# Mutating a minibinder against a phage tail protein

The target is a phage tail protein from Enterobacterales, or possibly one domain of it.

Target sequence: MAKKDLRSLAIAPRAGFRHKTVVVPEWDGATVILREASSGAWLRWREVAVKGEANPDETVKASIEDQITNNILADVTLFVDVLLDESGLQAFSNEDIPLVAESYGPVHARLLKEALDLSKQDIETAEKK

Starting binder: SVTREEKIKMAKRAIELSKKEKDSSRQRFLLILAYFLLALSDDDFSENDYRFAERIVERYESQ

Every structure and outcome here is a computed prediction, and no affinity has been measured.

## Around target Trp42 and Asp75

Binder Ile8, in helix 1, touches target Ala126, while binder loop residue Leu40 rests on target Ser39, Trp42 and Leu43. How would I8V/L40M change engagement with the target?

Prediction: It weakens engagement, so the starting binder remains the reference. Val8 keeps its contact, but Met40 loses target Ser39. Flexible methionine may fit less snugly, though either mutation could be responsible.

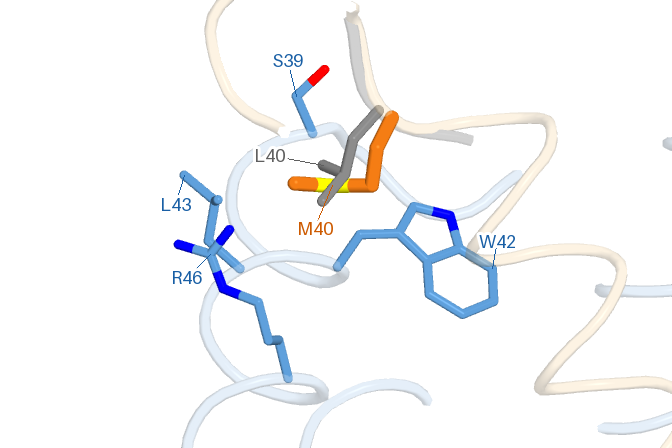
L40M beside target Ser39, Trp42 and Leu43, with the old side chain gray, the new one orange and target residues blue. Each close-up shows one of several predicted models, with close polar atoms joined by dashes; the text counts only contacts that most of the models share.

Binder Ile32, in helix 2, lies against target Trp42, Trp45 and Leu116. How does I32N look for binding?

Prediction: Unremarkable, with binding about unchanged and the reference retained. Asn32 meets both tryptophans but misses Leu116. A new hydrogen bond from binder Ser25 to target Asn71 may help offset the lost nonpolar contact.

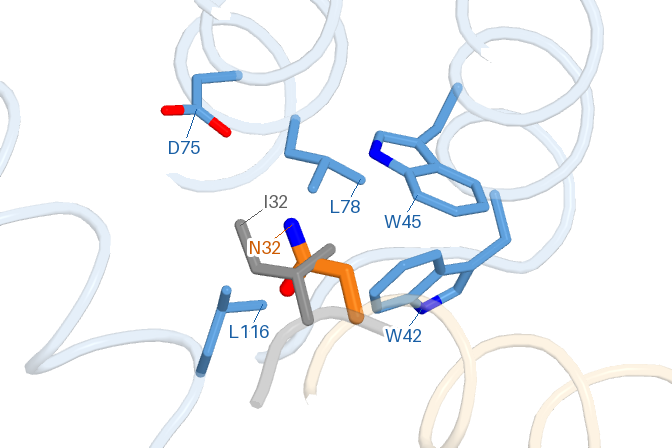
I32N near target Trp42, Trp45 and Leu116.

In binder helix 2, Arg28 forms a salt bridge with target Asp75 and touches Ala109. In helix 3, Phe52 covers target Ala49, Val50 and Glu53. Claim: R28W/F52M binds better than the reference. Agree or disagree?

Prediction: Disagree; it binds worse and is dropped. Trp28 hydrogen-bonds to target Asp75 and reaches Leu112 and Lys113, but Met52 keeps only Val50. Losing the broad aromatic ring may outweigh those gains.

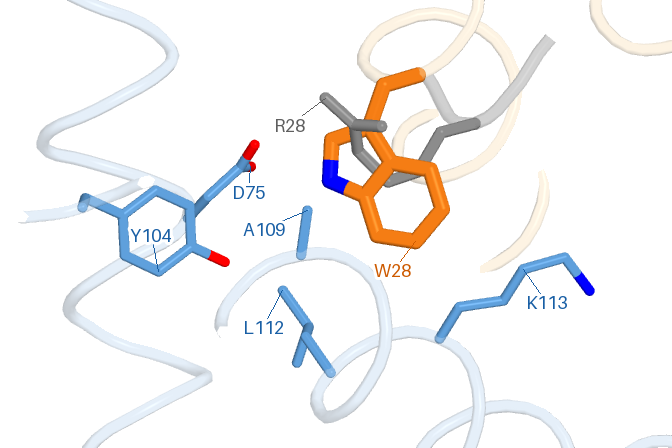
R28W among target Asp75, Leu112 and Lys113.

## Binder helices 1 and 2

Binder Phe29, early in helix 2, only grazes target Trp45. Does F29N make the association less stable?

Prediction: No, it becomes more stable, and this mutant is the new reference. The binder shifts, with Asn29 touching target Ile68 and hydrogen-bonding to Thr69. Replacing an underused ring probably permits better seating.

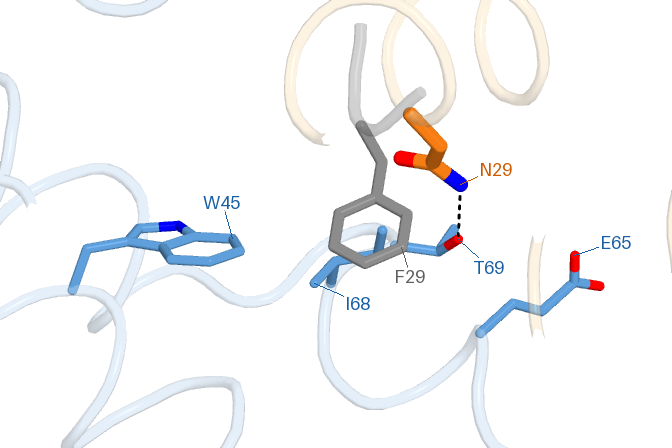
F29N with target Trp45, Ile68 and Thr69.

Binder Arg28 still pairs with target Asp75, beside Asn29 and its contacts with target Ile68 and Thr69. If R28L/N29H were made, would binding suffer?

Prediction: No, binding would improve, and both mutations carry forward. The binder shifts again: Leu28 lies on target Ala109 and Lys113, and His29 keeps Ile68. Nonpolar packing, perhaps on the lysine's carbon chain, seems to compensate for the lost polar bonds, although neither mutation is tested alone.

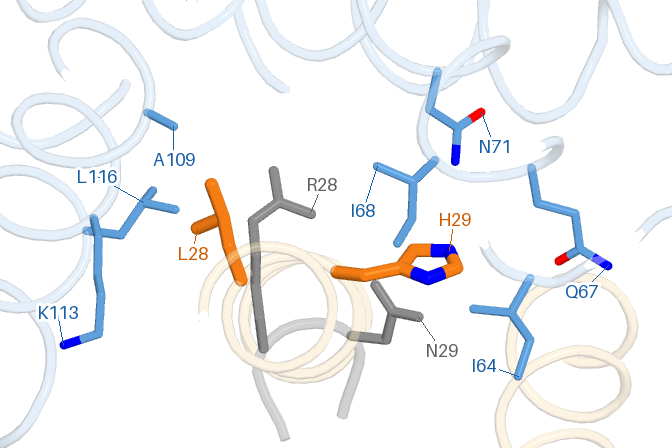
R28L/N29H near target Ile68, Ala109 and Lys113.

Binder Ile15, in helix 1, rests on target Ile123. Does I15L represent an improvement in binding?

Prediction: No, a regression, so Ile15 stays. Leu15 touches the same residue, while distant binder Arg55 loses target Glu53 and Pro56. The local contacts do not explain the decline.

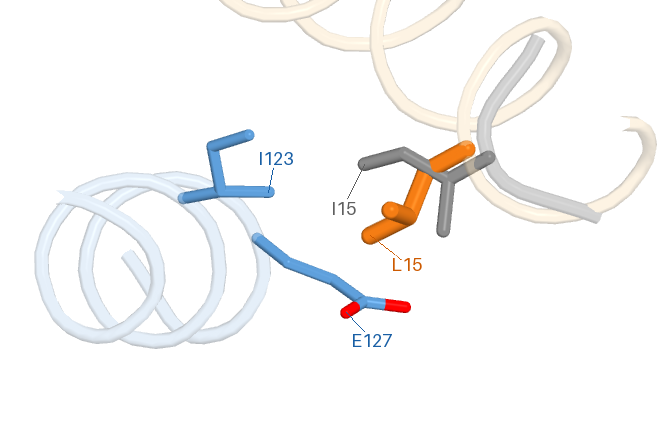
I15L beside target Ile123 and Glu127.

In binder helix 2, Ile32 contacts target Trp42 and Trp45, and Leu33 brushes Trp45. Binder loop residue Ala39 touches target Trp42, and Asp49 in helix 3 pairs with target Arg46. How would I32V/L33Y/A39L/D49K change engagement?

Prediction: It weakens engagement greatly, and the reference stands. The model cannot place this mutant reliably. Lys49 would put positive charge beside target Arg46, and the larger Tyr33 and Leu39 could crowd the tryptophans, but these causes are conjecture.

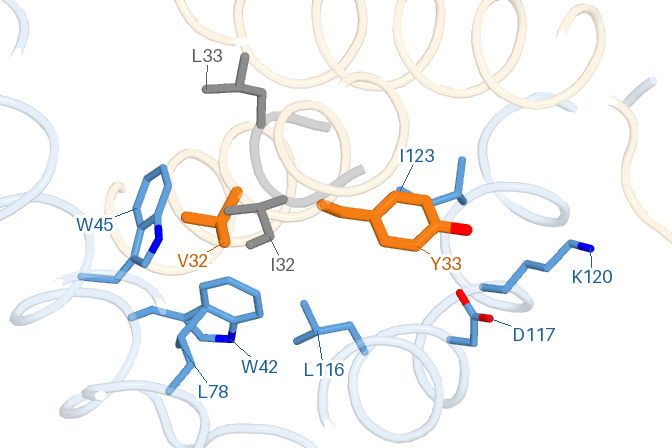
I32V/L33Y with target Trp42, Trp45 and Leu116.

Binder Tyr35, in helix 2, contacts target Trp42, Leu116, Ser119 and Ile123 and hydrogen-bonds to Asp117. How does Y35I look for binding?

Prediction: Binding is essentially level, and the mutation is not kept. Ile35 preserves the packing without the hydrogen bond, suggesting that the ring and hydroxyl are dispensable.

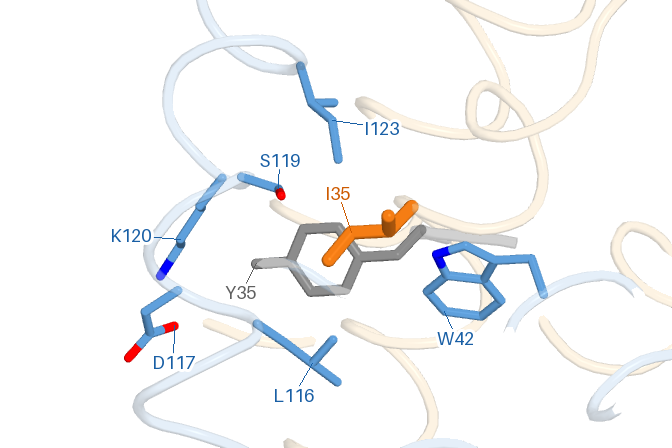
Y35I among target Trp42, Leu116, Asp117 and Ile123.

## The end of binder helix 3

Binder Tyr60 leans on target Ile64. Claim: Y60R binds better than the reference. Agree or disagree?

Prediction: Disagree; it binds worse, and Tyr60 stays. Arg60 finds no lasting partner. A flexible, charged side chain is probably a poor cover for exposed isoleucine.

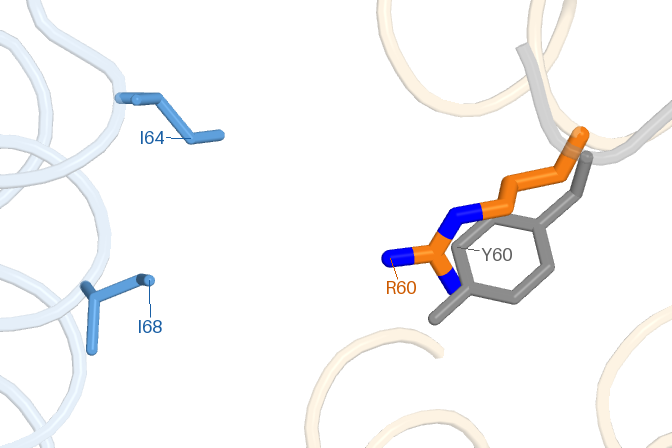
Y60R near target Ile64 and Ile68.

Binder Leu28 touches target Ala109 and Lys113. Binder Arg59 hydrogen-bonds to the backbone of target Val60 and Ala62 and contacts Ile64. Does L28I/R59F make the association less stable?

Prediction: Yes, it becomes less stable, and neither mutation is kept. Ile28 retains its partners, while Phe59 lies against target Ile64, Glu65 and Ile68. Losing polar bonding at 59 or changing the branching at 28 could be the cost.

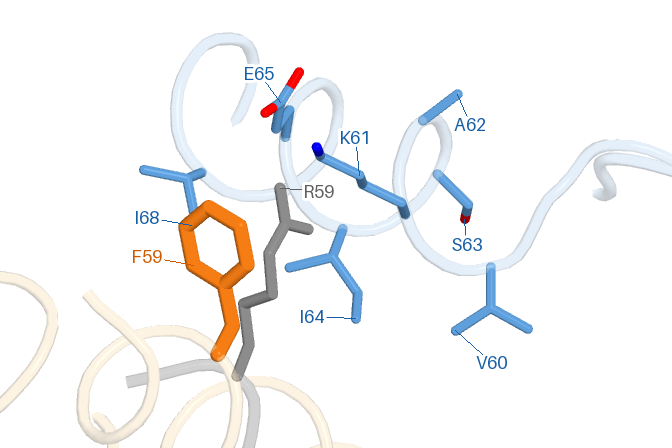
R59F with target Val60, Ala62, Ile64, Glu65 and Ile68.

## From target Trp42 to the C-terminal end

In binder helix 1, Glu5 has no stable partner and Ile15 touches target Ile123. In helix 2, Ile32 meets target Trp42 and Trp45, while Tyr35 spans target Trp42, Leu116, Asp117, Ser119 and Ile123. If E5D/I15L/I32V/Y35V were made, would binding suffer?

Prediction: No, it would improve, making this mutant the reference. Asp5 reaches target Lys128, Leu15 adds Lys120 and Glu124, Val32 adds Leu116, and Val35 keeps Trp42 and Ser119. Binder Lys19 gains a salt bridge to target Glu124. Smaller side chains on helix 2 may let helix 1 settle closer. Since I15L alone is unfavorable, its effect apparently depends on its surroundings.

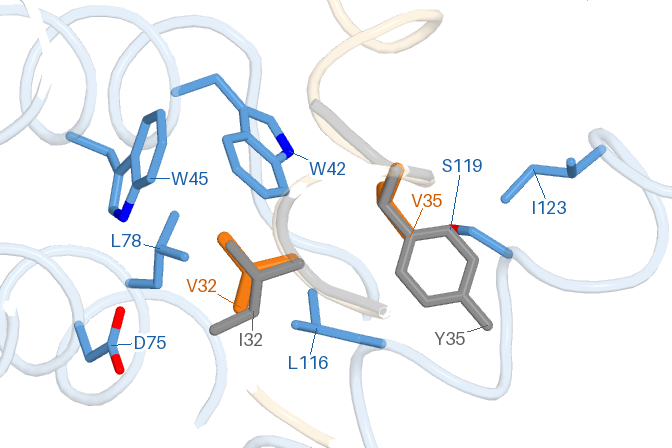
Y35V/I32V beside target Trp42, Trp45, Leu116 and Ser119.

Binder Lys19, in helix 1, pairs with target Glu124, and Leu31, in helix 2, contacts target Lys113, Leu116, Asp117 and Lys120. Binder Ala39 touches target Trp42, and Phe52 covers target Ala49, Val50 and Glu53. Does K19R/L31R/A39V/F52Y improve binding?

Prediction: No, it is a step back and is discarded. Val39 keeps target Trp42, Tyr52 adds Trp45, and Arg31 pairs with Asp117. However, Arg19 loses its salt bridge, and the new arginines sit near target Lys120 and Lys113, respectively. Repulsion plausibly outweighs the gains.

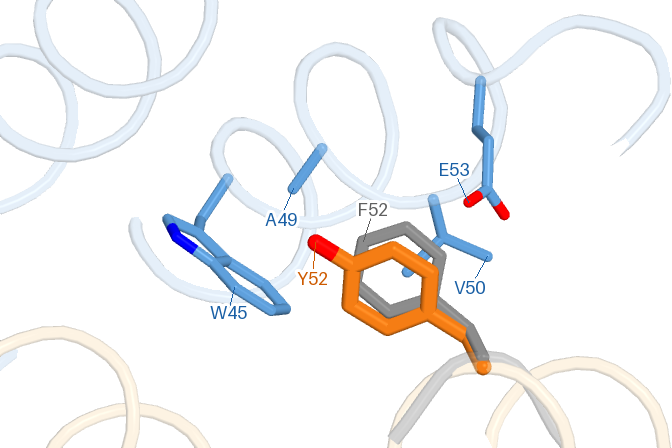
F52Y against target Trp45, Ala49, Val50 and Glu53.

Binder Leu15 contacts target Lys120, Ile123 and Glu124, and Gln27, in helix 2, touches target Lys113. In helix 3, Asp49 pairs with target Arg46, while Arg55 pairs with target Glu53 and touches Pro56 and Val60. How would L15M/Q27H/D49F/R55L change engagement?

Prediction: It weakens engagement sharply, leaving the reference in place. No trustworthy binding arrangement emerges. Removing the charges that form helix 3's salt bridges is a likely cause, though no mutation is isolated.

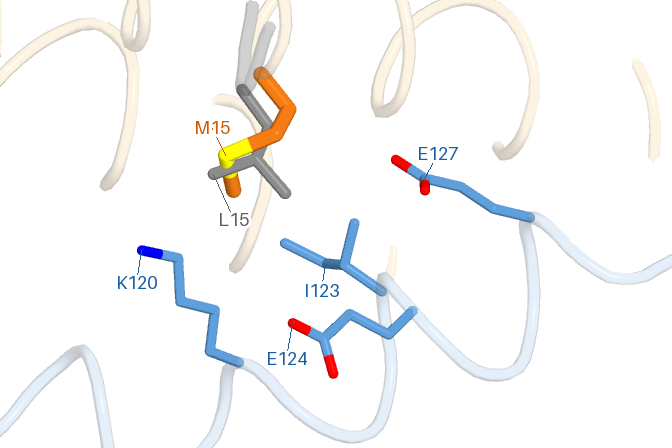
L15M near target Lys120, Ile123 and Glu124.

Binder Leu15 has those same partners, and Phe36, in helix 2, nestles among target Trp42, Trp45, Arg46 and Val50. How does L15K/F36A look for binding?

Prediction: Very poor; binding deteriorates greatly, and the mutant is dropped. Lys15 gains a salt bridge to target Glu124 but loses Lys120, while Ala36 reaches only the tryptophans. Removing the ring probably leaves a gap that the new charge pair cannot make up for.

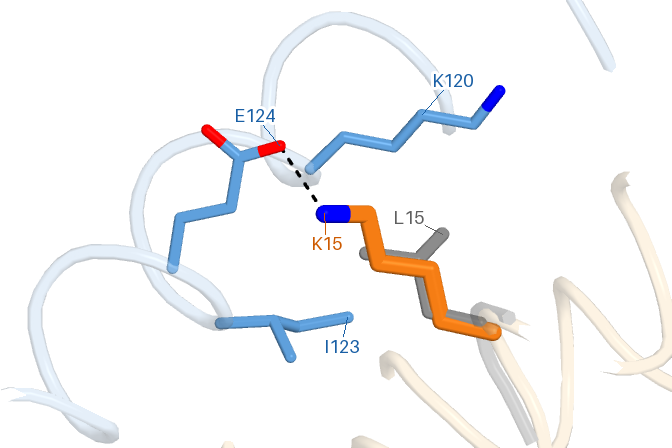
L15K beside target Lys120, Ile123 and Glu124.

## Around target Arg46 and Ile64

Binder Asp5 touches target Lys128, Phe36 occupies the site just described, and loop residue Phe45 has no regular target contact. Binder Arg59 meets target Val60, Ala62 and Ile64. Claim: D5E/F36Y/F45Y/R59L binds better than the reference. Agree or disagree?

Prediction: Disagree; it binds far worse and is not kept. Glu5 loses its partner, Tyr36 loses target Val50, Tyr45 skims Arg46, and Leu59 retains only Ile64. A hydroxyl may fit badly in the largely nonpolar site at 36, but the other mutations could share the blame.

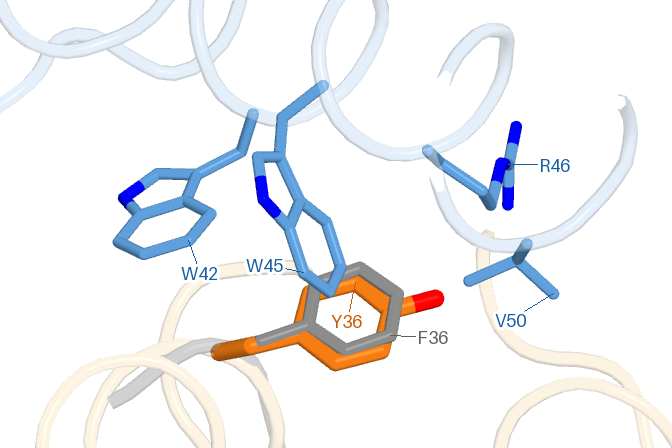
F36Y among target Trp42, Trp45, Arg46 and Val50.

Binder Arg59 again starts with backbone hydrogen bonds to target Val60 and Ala62 and packing against Ile64. Does R59E make the association less stable?

Prediction: No, stability is about the same, and Arg59 stays. Glu59 keeps target Ile64 and hydrogen-bonds to Gln67 instead. Polar bonding may matter more here than the sign of the charge.

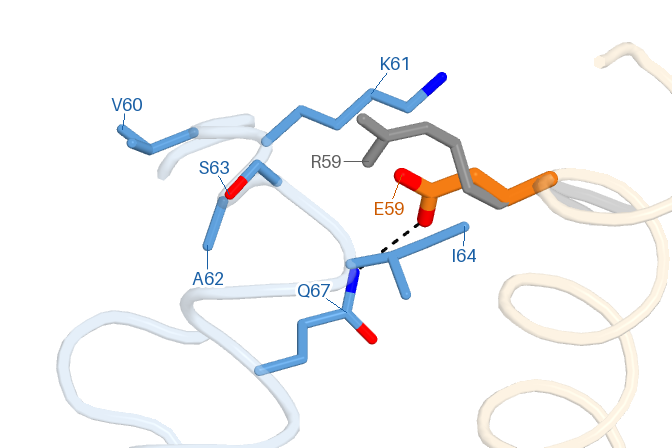
R59E with target Val60, Ala62, Ile64 and Gln67.

Binder Leu38, in helix 2, touches target Ile123, and Ala39 touches target Trp42. Binder Arg55 engages target Glu53, Pro56 and Val60, and Arg59 meets target Val60, Ala62 and Ile64. If L38F/A39E/R55E/R59N were made, would binding suffer?

Prediction: Yes, it would suffer, so the reference stands. Phe38 adds target Asp122 and Ala126. Glu39 hydrogen-bonds to target Ser119 but approaches the target's like-charged Glu36. Glu55 disengages, and Asn59 keeps only target Ile64. Mismatched charges and lost polar bonds probably dominate.

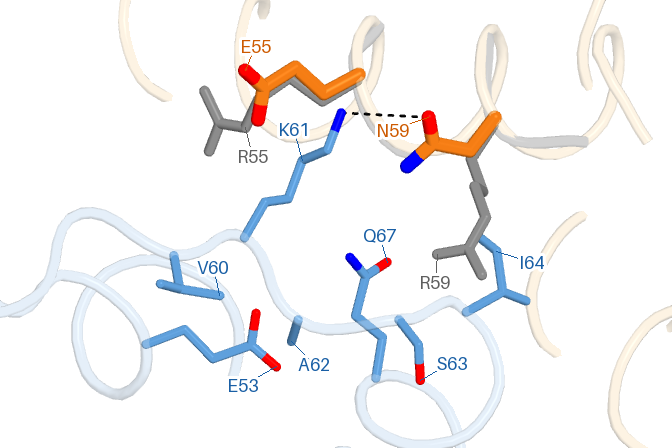
R59N/R55E near target Glu53, Val60, Ala62 and Ile64.

## What the target asks of a binder

The best design carries E5D/I15L/R28L/F29H/I32V/Y35V. It has a confidently modelled interface and is predicted to bind far better than the starting binder.

Final binder: SVTRDEKIKMAKRALELSKKEKDSSRQLHLLVLAVFLLALSDDDFSENDYRFAERIVERYESQ

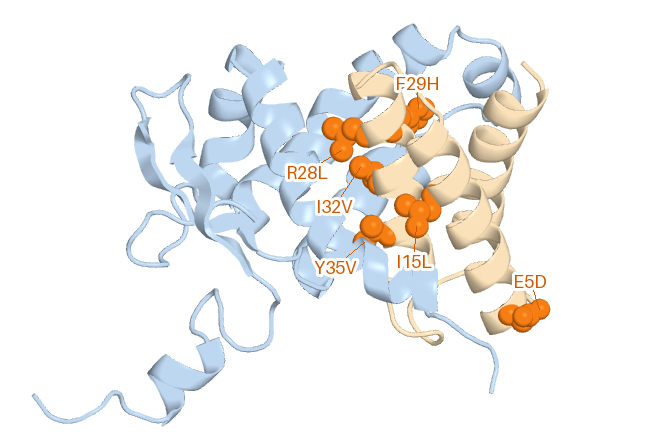
The final complex, with the target pale blue, the binder pale orange and side chains that differ from the start as orange spheres.

The predictions favor a nonpolar center against target Trp42 and Trp45: binder Phe36, compact Val32 and Val35, and Ala39 and Leu40 alongside. Binder Leu28 and Leu31 cover the target helix around Lys113, and Leu15, in this combination, packs beside target Ile123. Binder position 29 does better with asparagine or histidine facing target Ile68 than with the original phenylalanine.

Around this center, the favored design pairs binder Asp49 with target Arg46, binder Arg55 with target Glu53, and binder Lys19 with target Glu124. It keeps aromatic rings at binder positions 52 and 60, and a long polar side chain at 59.

The predictions argue against replacing Phe36, removing those salt bridges, adding arginine near target Lys113 or Lys120, and putting acids near target Glu36 or Glu53. These warnings come from combined mutations, so each is tentative. Y60R and I15L are unfavorable as single mutations, and the latter shows why a side chain must be judged together with its neighbors.